# Designing an antibody against ribosomal protein bL21

A lysine on a strand of bL21, a large ribosomal subunit protein from Corynebacterium aurimucosum, marks the target site: a positive charge among glutamates and small hydrophobic patches. The binder is an antibody Fv, numbered sequentially along each chain. Every structure and outcome here is a computer prediction, not a measurement.

Target: MYAIVKTGGKQYKVAEGDLVKVEKIEGEPGSSVALTPVLLVDGATVKSKAADLEKVSVSAEIVEQGKGPKIDILKYKNKTGYKRRLGHRQPVTTLKITGIK

Starting design: VH: EVQLEQSGAELMKPGASVKISCKATGYTFTKFFMEWIKQRPGHSLEWIGEILPENGDTYYNEKVKGKVTFTADASSNTAYMQLSSLTSEDSAVYYCARRKHGADYWGQGTTLTVSS VL: DIELTQSPATLSVTPGDSVSLSCRASQSVIYILHWYQQKSHESPRLLIKYASELESGIPSRFSGSGSGTDFTLSINSVETEDFGVYFCQQARIRPTTFGGGTKLDIK

Predicted starting complex, target first:
């Protein structure tokens, strides 16, 4: 059984016991949060309609509040193609998926 | 400083019920799971289950289904575990523990002895 | 349920020895595995979280490694206060489970 959840404008495939890095969600490490399902797949059963998903609950635990992979933001200063890198890391939350029900 | 203070040792007869308390201080009681763990003499640790005091959500080990009930009182920062229909197999030390990243704080343990 | 097998069951060493304790899971726990120490008549104490992260206040002679199904707790230069029983715990999937423990004895 797995679900697709939407948070921070992105979608993630999740199953119980998965570790998932998502756009930052507020909360202390160790606390629980709820995630919004947009699809549930349980064997041959698929729930995709909003009415069916209202009864679906996806829970997670915050493992870590941190930064994602470092990404370089490229800047060009002049016509010669010079580029300048600015280090940036997106705020991310690591979640443990604790249940889908 | 985080502290978990458990109620004292219990001597019980088979068939009785007992309620063990765990009072938490030094952290936001409602935001973290409180776990309950059993240790029989000469045995390993056994996870009984956990409660999230914020909303009362409970999760039980299937092996203790119908035997154990968790409750939590946010006004007193106290979690409770009730054991029913006691048998000699319930004789153990019972720990409460706060779960953050693993169980980082443990109560002192409550010894339960069930004898006829 | 995920079964954890710890080995050896008992390990006898002299203070100053370096040791490694094994924990093997019946299925992958990724890195959601914790290590605890329990001394006689005491509550367990968290040593290592998430396979390799040292808990605050734990001496640096303790370290953890591994992922998936095979995990190791290492103690570099055992001290007399290190004798006791060591447990691993998987916390990936409920019910969370503990290994049978490794007793670290003085030789």

Each variant is compared with the working design, the best so far, which changes only when edits are said to be kept.

## 1. What does light-chain Y50H do?

Y50, in CDR-L2, rests against target V63. The predicted effect is neutral. Histidine only grazes V63, while heavy-chain H101 gains a hydrogen bond to target E61, possibly offsetting the loss.

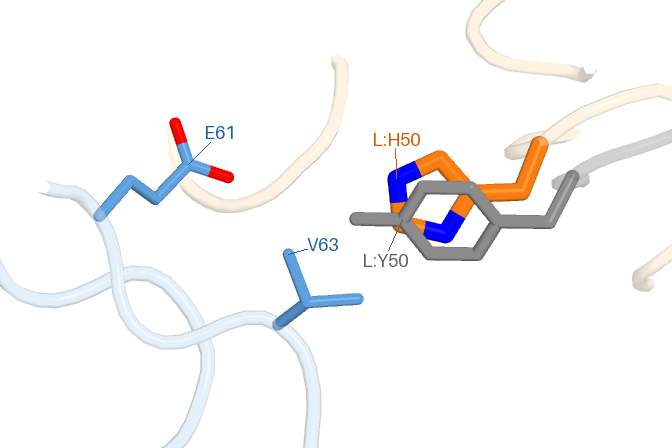
Light-chain Y50H near target E61 and V63, with the old side chain gray, the new one orange and target residues blue. Throughout, dashed lines are the polar contacts of just the one model drawn; the text follows the consensus of the predictions, so the two can differ.

## 2. How does light-chain R92G fare?

R92, in CDR-L3, lies against target G17 and hydrogen-bonds to its backbone. The edit is strongly disfavored by the calculation, which finds no reliable docked arrangement. Glycine probably removes an anchor and may loosen the loop.

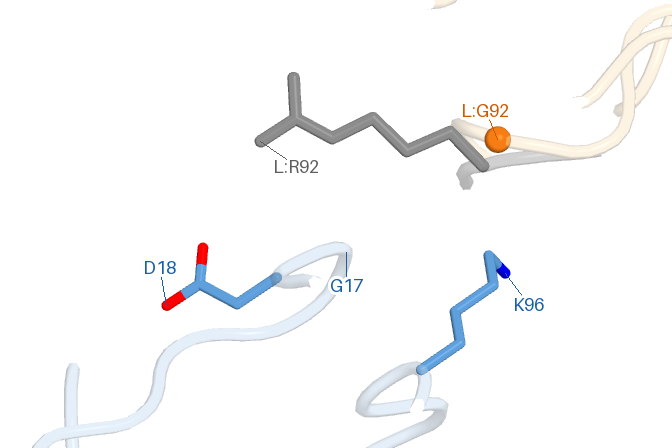
Light-chain R92G near target G17, D18 and K96.

## 3. What follows from heavy-chain F32T?

F32, in CDR-H1, covers target loop residue E28 and neighboring G30. The edit is predicted to diminish binding. Threonine makes no lasting contact, probably being too short to reach backbone that a flat ring can cover.

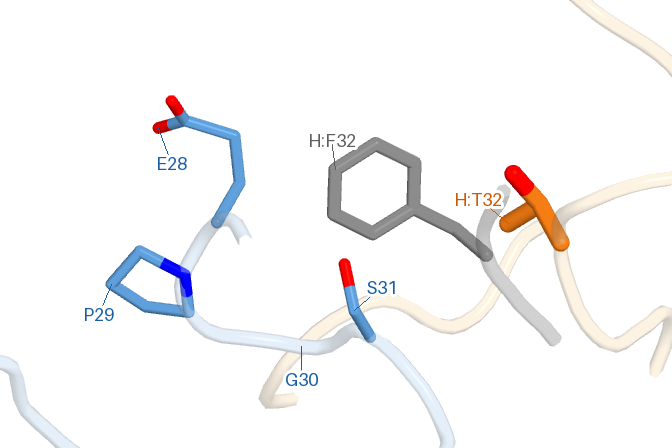
Heavy-chain F32T beside target E28 through S31.

## 4. What about heavy-chain F32L with L52W?

F32 meets target E28 and G30, while L52, in CDR-H2, touches target S32. The modelled interface deteriorates sharply, with no dependable pose. The lost ring, the bulky tryptophan or both could be responsible.

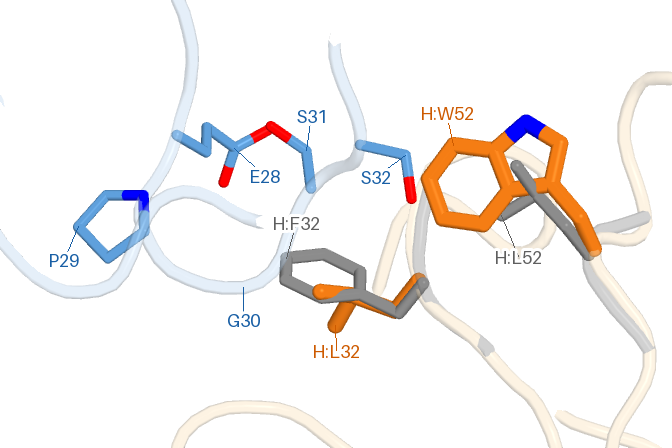
Heavy-chain F32L and L52W, laid onto the earlier design's pose, near target E28 through S32.

## 5. What do light-chain E53R and I93L do?

E53, in CDR-L2, has no consistent target contact, and I93, in CDR-L3, brushes target E16 and G17. The pair is predicted to boost binding and is kept. R53 forms a salt bridge with target E64, and L93 settles against E16. Reversing a charge near a glutamate makes chemical sense, but neither edit is tested alone.

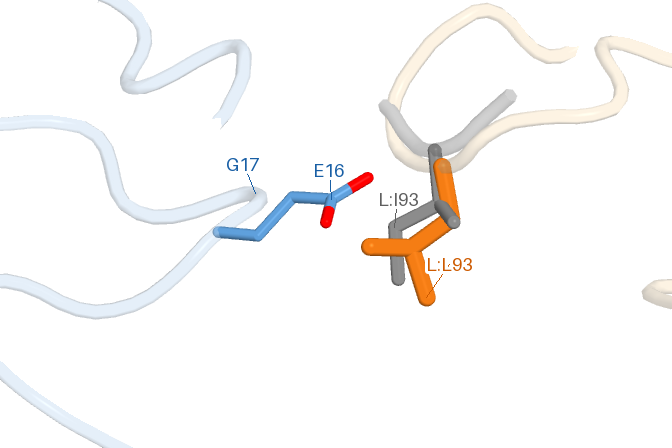
Light-chain I93L beside target E16 and G17.

## 6. How do light-chain Y31T and Y50V fare?

Y31, in CDR-L1, leans on target L19, and Y50 on target V63. The pair is computed to be highly unfavorable, and the antibody can no longer be placed reliably. Short, branched side chains may leave these hydrophobic patches uncovered, though the two effects cannot be separated.

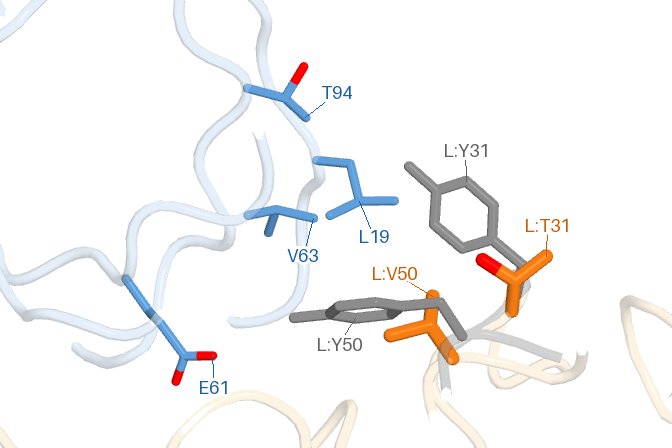
Light-chain Y31T and Y50V near target L19, E61, V63 and T94.

## 7. What happens with heavy-chain T58G?

T58, in CDR-H2, makes no steady contact with the target. The modelled interface is about as good as before. Glycine skims target K101, while heavy-chain L52 and Y59 pick up target S32 and K101. The threonine side chain seems dispensable.

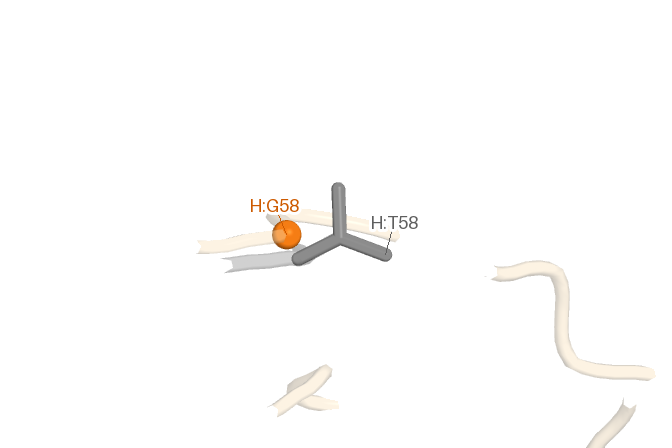
Heavy-chain T58G, with no target residue close enough to draw.

## 8. What does heavy-chain F32D do?

F32 now spans target E28, G30 and S31. The predicted effect is negative. Aspartate makes no stable contact, heavy-chain K100 loses its salt bridge to target E28, and heavy-chain H101 loses its backbone hydrogen bond to target E61. Losing the ring is again the likely cause, perhaps compounded by repulsion from E28.

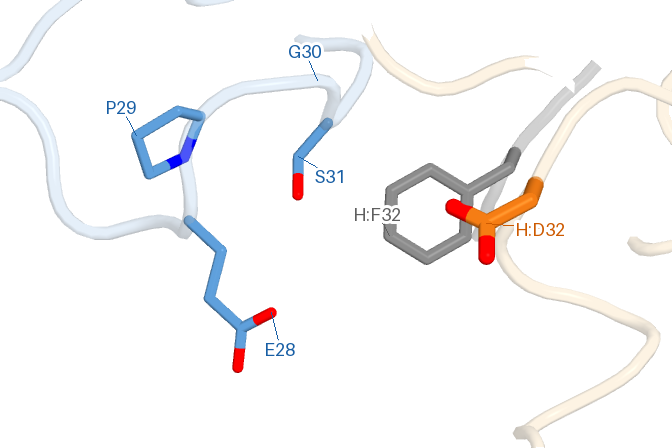
Heavy-chain F32D beside target E28 through S31.

## 9. What follows from light-chain L93V with R94G?

In CDR-L3, L93 touches target E16, and R94 hydrogen-bonds to the backbone of target T98. The pair is predicted to diminish binding greatly. Valine scarcely reaches E16, G94 bonds to E16 through its backbone, and heavy-chain H101 loses its bond to target E61. New heavy-chain contacts with target K101 and G30 apparently cannot compensate. The lost arginine is a plausible but unisolated cause.

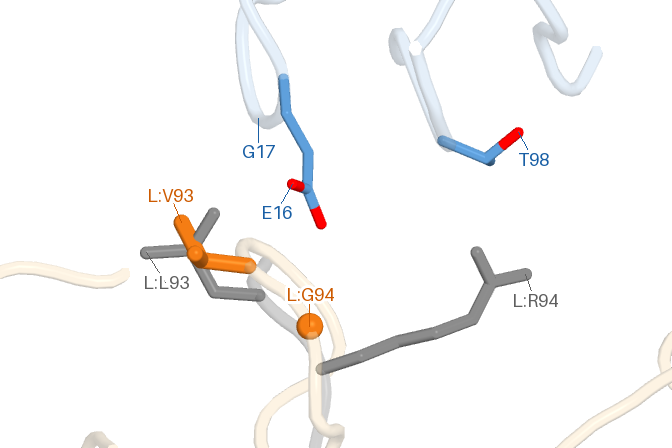
Light-chain L93V and R94G near target E16, G17 and T98.

## 10. How does heavy-chain K100L fare?

K100, in CDR-H3, forms a salt bridge with target E28. The edit is computed to be very unfavorable. Leucine lies against target G30 instead. Its branched, nonpolar bulk may suit this loop poorly, though the contacts do not establish why.

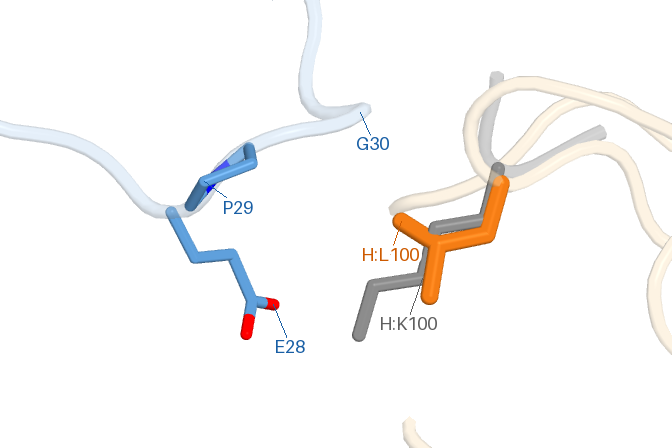
Heavy-chain K100L beside target E28, P29 and G30.

## 11. What about heavy-chain K100A?

This edit replaces the same lysine, paired with target E28. Predicted binding hardly changes. Alanine also touches target G30, and heavy-chain H101 loses its bond to target E61, but heavy-chain F33 and L52 gain target S32, and Y59 gains target K101. The missing salt bridge alone therefore cannot explain leucine's result; size or shape is the likelier problem.

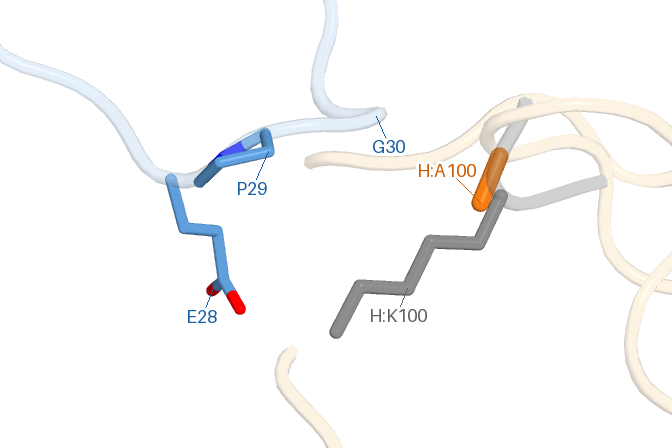
Heavy-chain K100A beside target E28, P29 and G30.

## 12. What does light-chain T96Y do?

T96, in CDR-L3, has no persistent target contact. The modelled interface improves, and the edit is kept. Tyrosine just reaches target K96, while heavy-chain L52, Y59 and K100 gain contact with target S32, K101 and E28, respectively. With so little direct contact, the ring may help by settling neighboring loops.

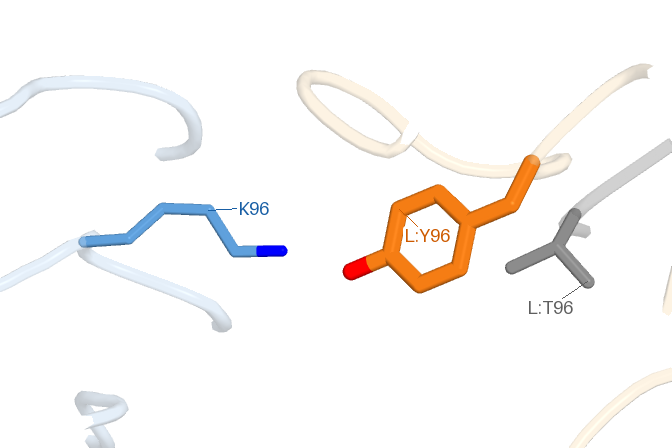
Light-chain T96Y near target K96.

## 13. What happens with heavy-chain F32Y?

Here F32 rests on target G30 and S31. The calculation rates the variant about level with the working design. Tyrosine keeps both contacts, although heavy-chain K100 loses hold of target E28 and G30. An aromatic ring appears to be what this position needs.

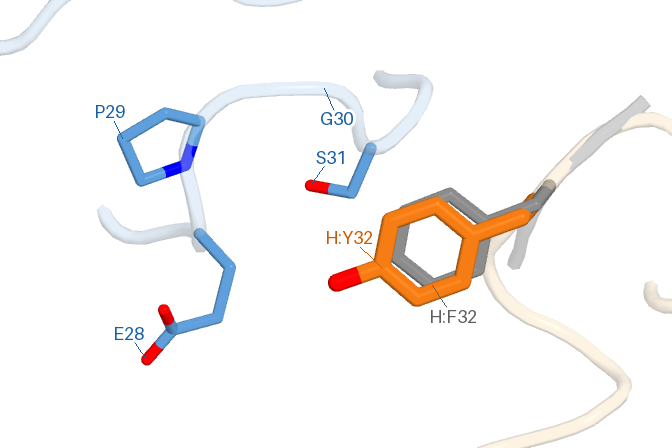
Heavy-chain F32Y beside target E28 through S31.

## 14. How does heavy-chain H101G fare?

H101, in CDR-H3, touches target P29, G30 and V63, and its backbone hydrogen-bonds to target E61. The edit is favored by the calculation and is kept. Glycine only brushes G30 and E61, but light-chain Y96 now hydrogen-bonds to target K96. Heavy-chain F32 regains target E28, heavy-chain K100 shifts its packing from E28 to P29, and heavy-chain Y59 leaves target K101. Removing bulk may let the surrounding residues seat better.

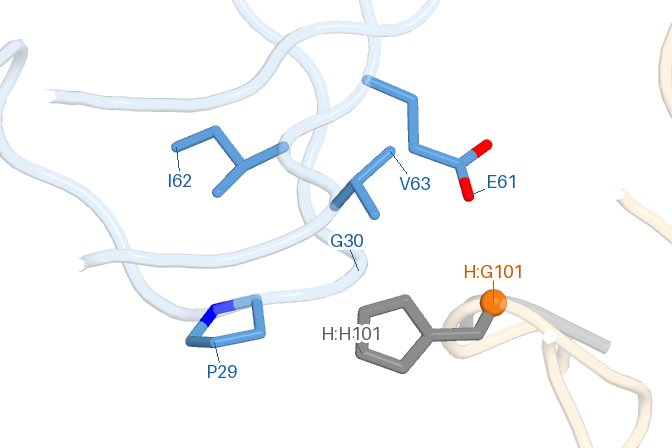
Heavy-chain H101G near target P29, G30, E61 and V63.

## 15. What follows from light-chain E55Q?

E55, in CDR-L2, does not regularly touch the target. The predicted effect is negligible. Glutamine stays out of contact too, so this charge probably matters little.

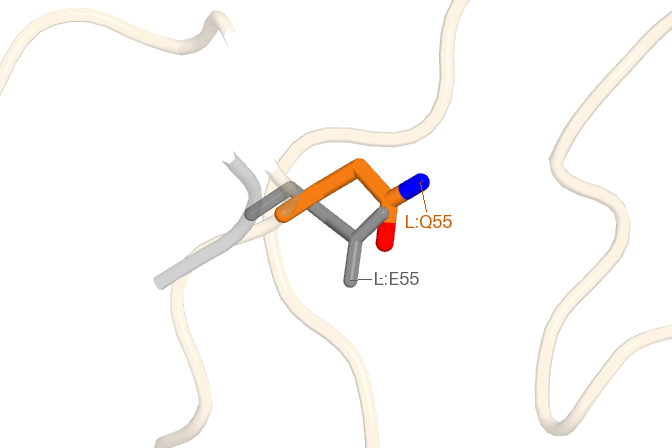
Light-chain E55Q, with no target residue close enough to draw.

## 16. What do light-chain L93E and Y96D do?

L93 lies against target E16 and G17, and Y96 hydrogen-bonds to target K96. The pair is computed to be unfavorable. Neither acid holds a target contact, although heavy-chain F33 and Y59 gain target T98 and K101, and light-chain R53 bonds to the backbone of target V63. Glutamate may be repelled by E16, and aspartate may be too short to reach K96; either could account for the decline.

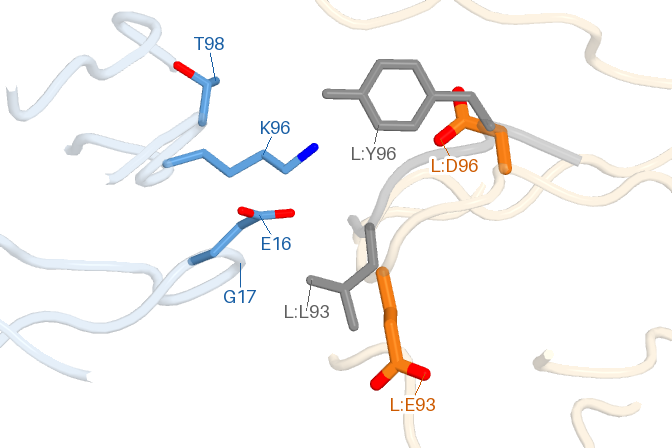
Light-chain L93E and Y96D near target E16, G17, K96 and T98.

## 17. What about heavy-chain K31T?

K31, in CDR-H1, lightly touches target S31 and S32. Modelled binding stays much the same. Threonine is equally peripheral, and heavy-chain K100 adds packing against target E28. The lysine seems to contribute little.

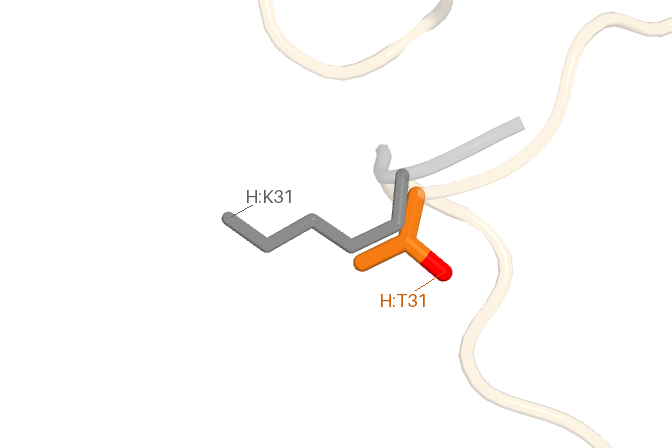
Heavy-chain K31T, with no target residue close enough to draw.

## The resulting design

The best design is variant 14, carrying light-chain E53R, I93L and T96Y and heavy-chain H101G. Its predicted binding is far better than the starting design's, and its interface is modelled with confidence.

Final design: VH: EVQLEQSGAELMKPGASVKISCKATGYTFTKFFMEWIKQRPGHSLEWIGEILPENGDTYYNEKVKGKVTFTADASSNTAYMQLSSLTSEDSAVYYCARRKGGADYWGQGTTLTVSS VL: DIELTQSPATLSVTPGDSVSLSCRASQSVIYILHWYQQKSHESPRLLIKYASRLESGIPSRFSGSGSGTDFTLSINSVETEDFGVYFCQQARLRPYTFGGGTKLDIK

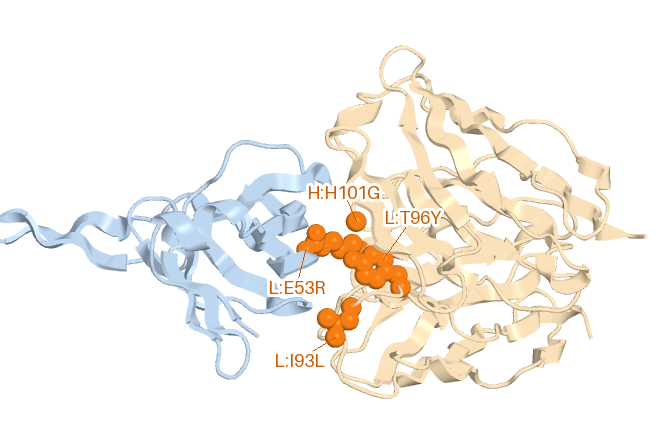
The final complex, with the target pale blue, the binder pale orange and side chains that differ from the start as orange spheres.

## What this target wants

The predictions favor a light chain that reaches target backbone with long polar side chains: R92 at G17 and, less certainly, R94 at T98. Target K96 is held by light-chain Y96, I32 and the backbone of A91. Hydrophobic cover comes from light-chain I30, Y31 and I32 over target L19, and a ring at light-chain 50 near target V63. Light-chain L93 fits against target E16 and G17.

In the model, opposite charges pair up across the site: light-chain R53 with target E64, and heavy-chain R99, K100 and D57 with target E61, E28 and K101. R99 and D57 are never varied, and K100 can give way to alanine. The calculation also favors an aromatic ring at heavy-chain 32, over target G30 and S31, and glycine over histidine at heavy-chain 101.

The predictions argue against glycine at light-chain 92, small polar residues at heavy-chain 32 and leucine at heavy-chain 100. On evidence from paired edits only, they also disfavor shrinking light-chain 31 and 50 or 93 and 94, placing acids at light-chain 93 and 96, and combining heavy-chain F32L with L52W.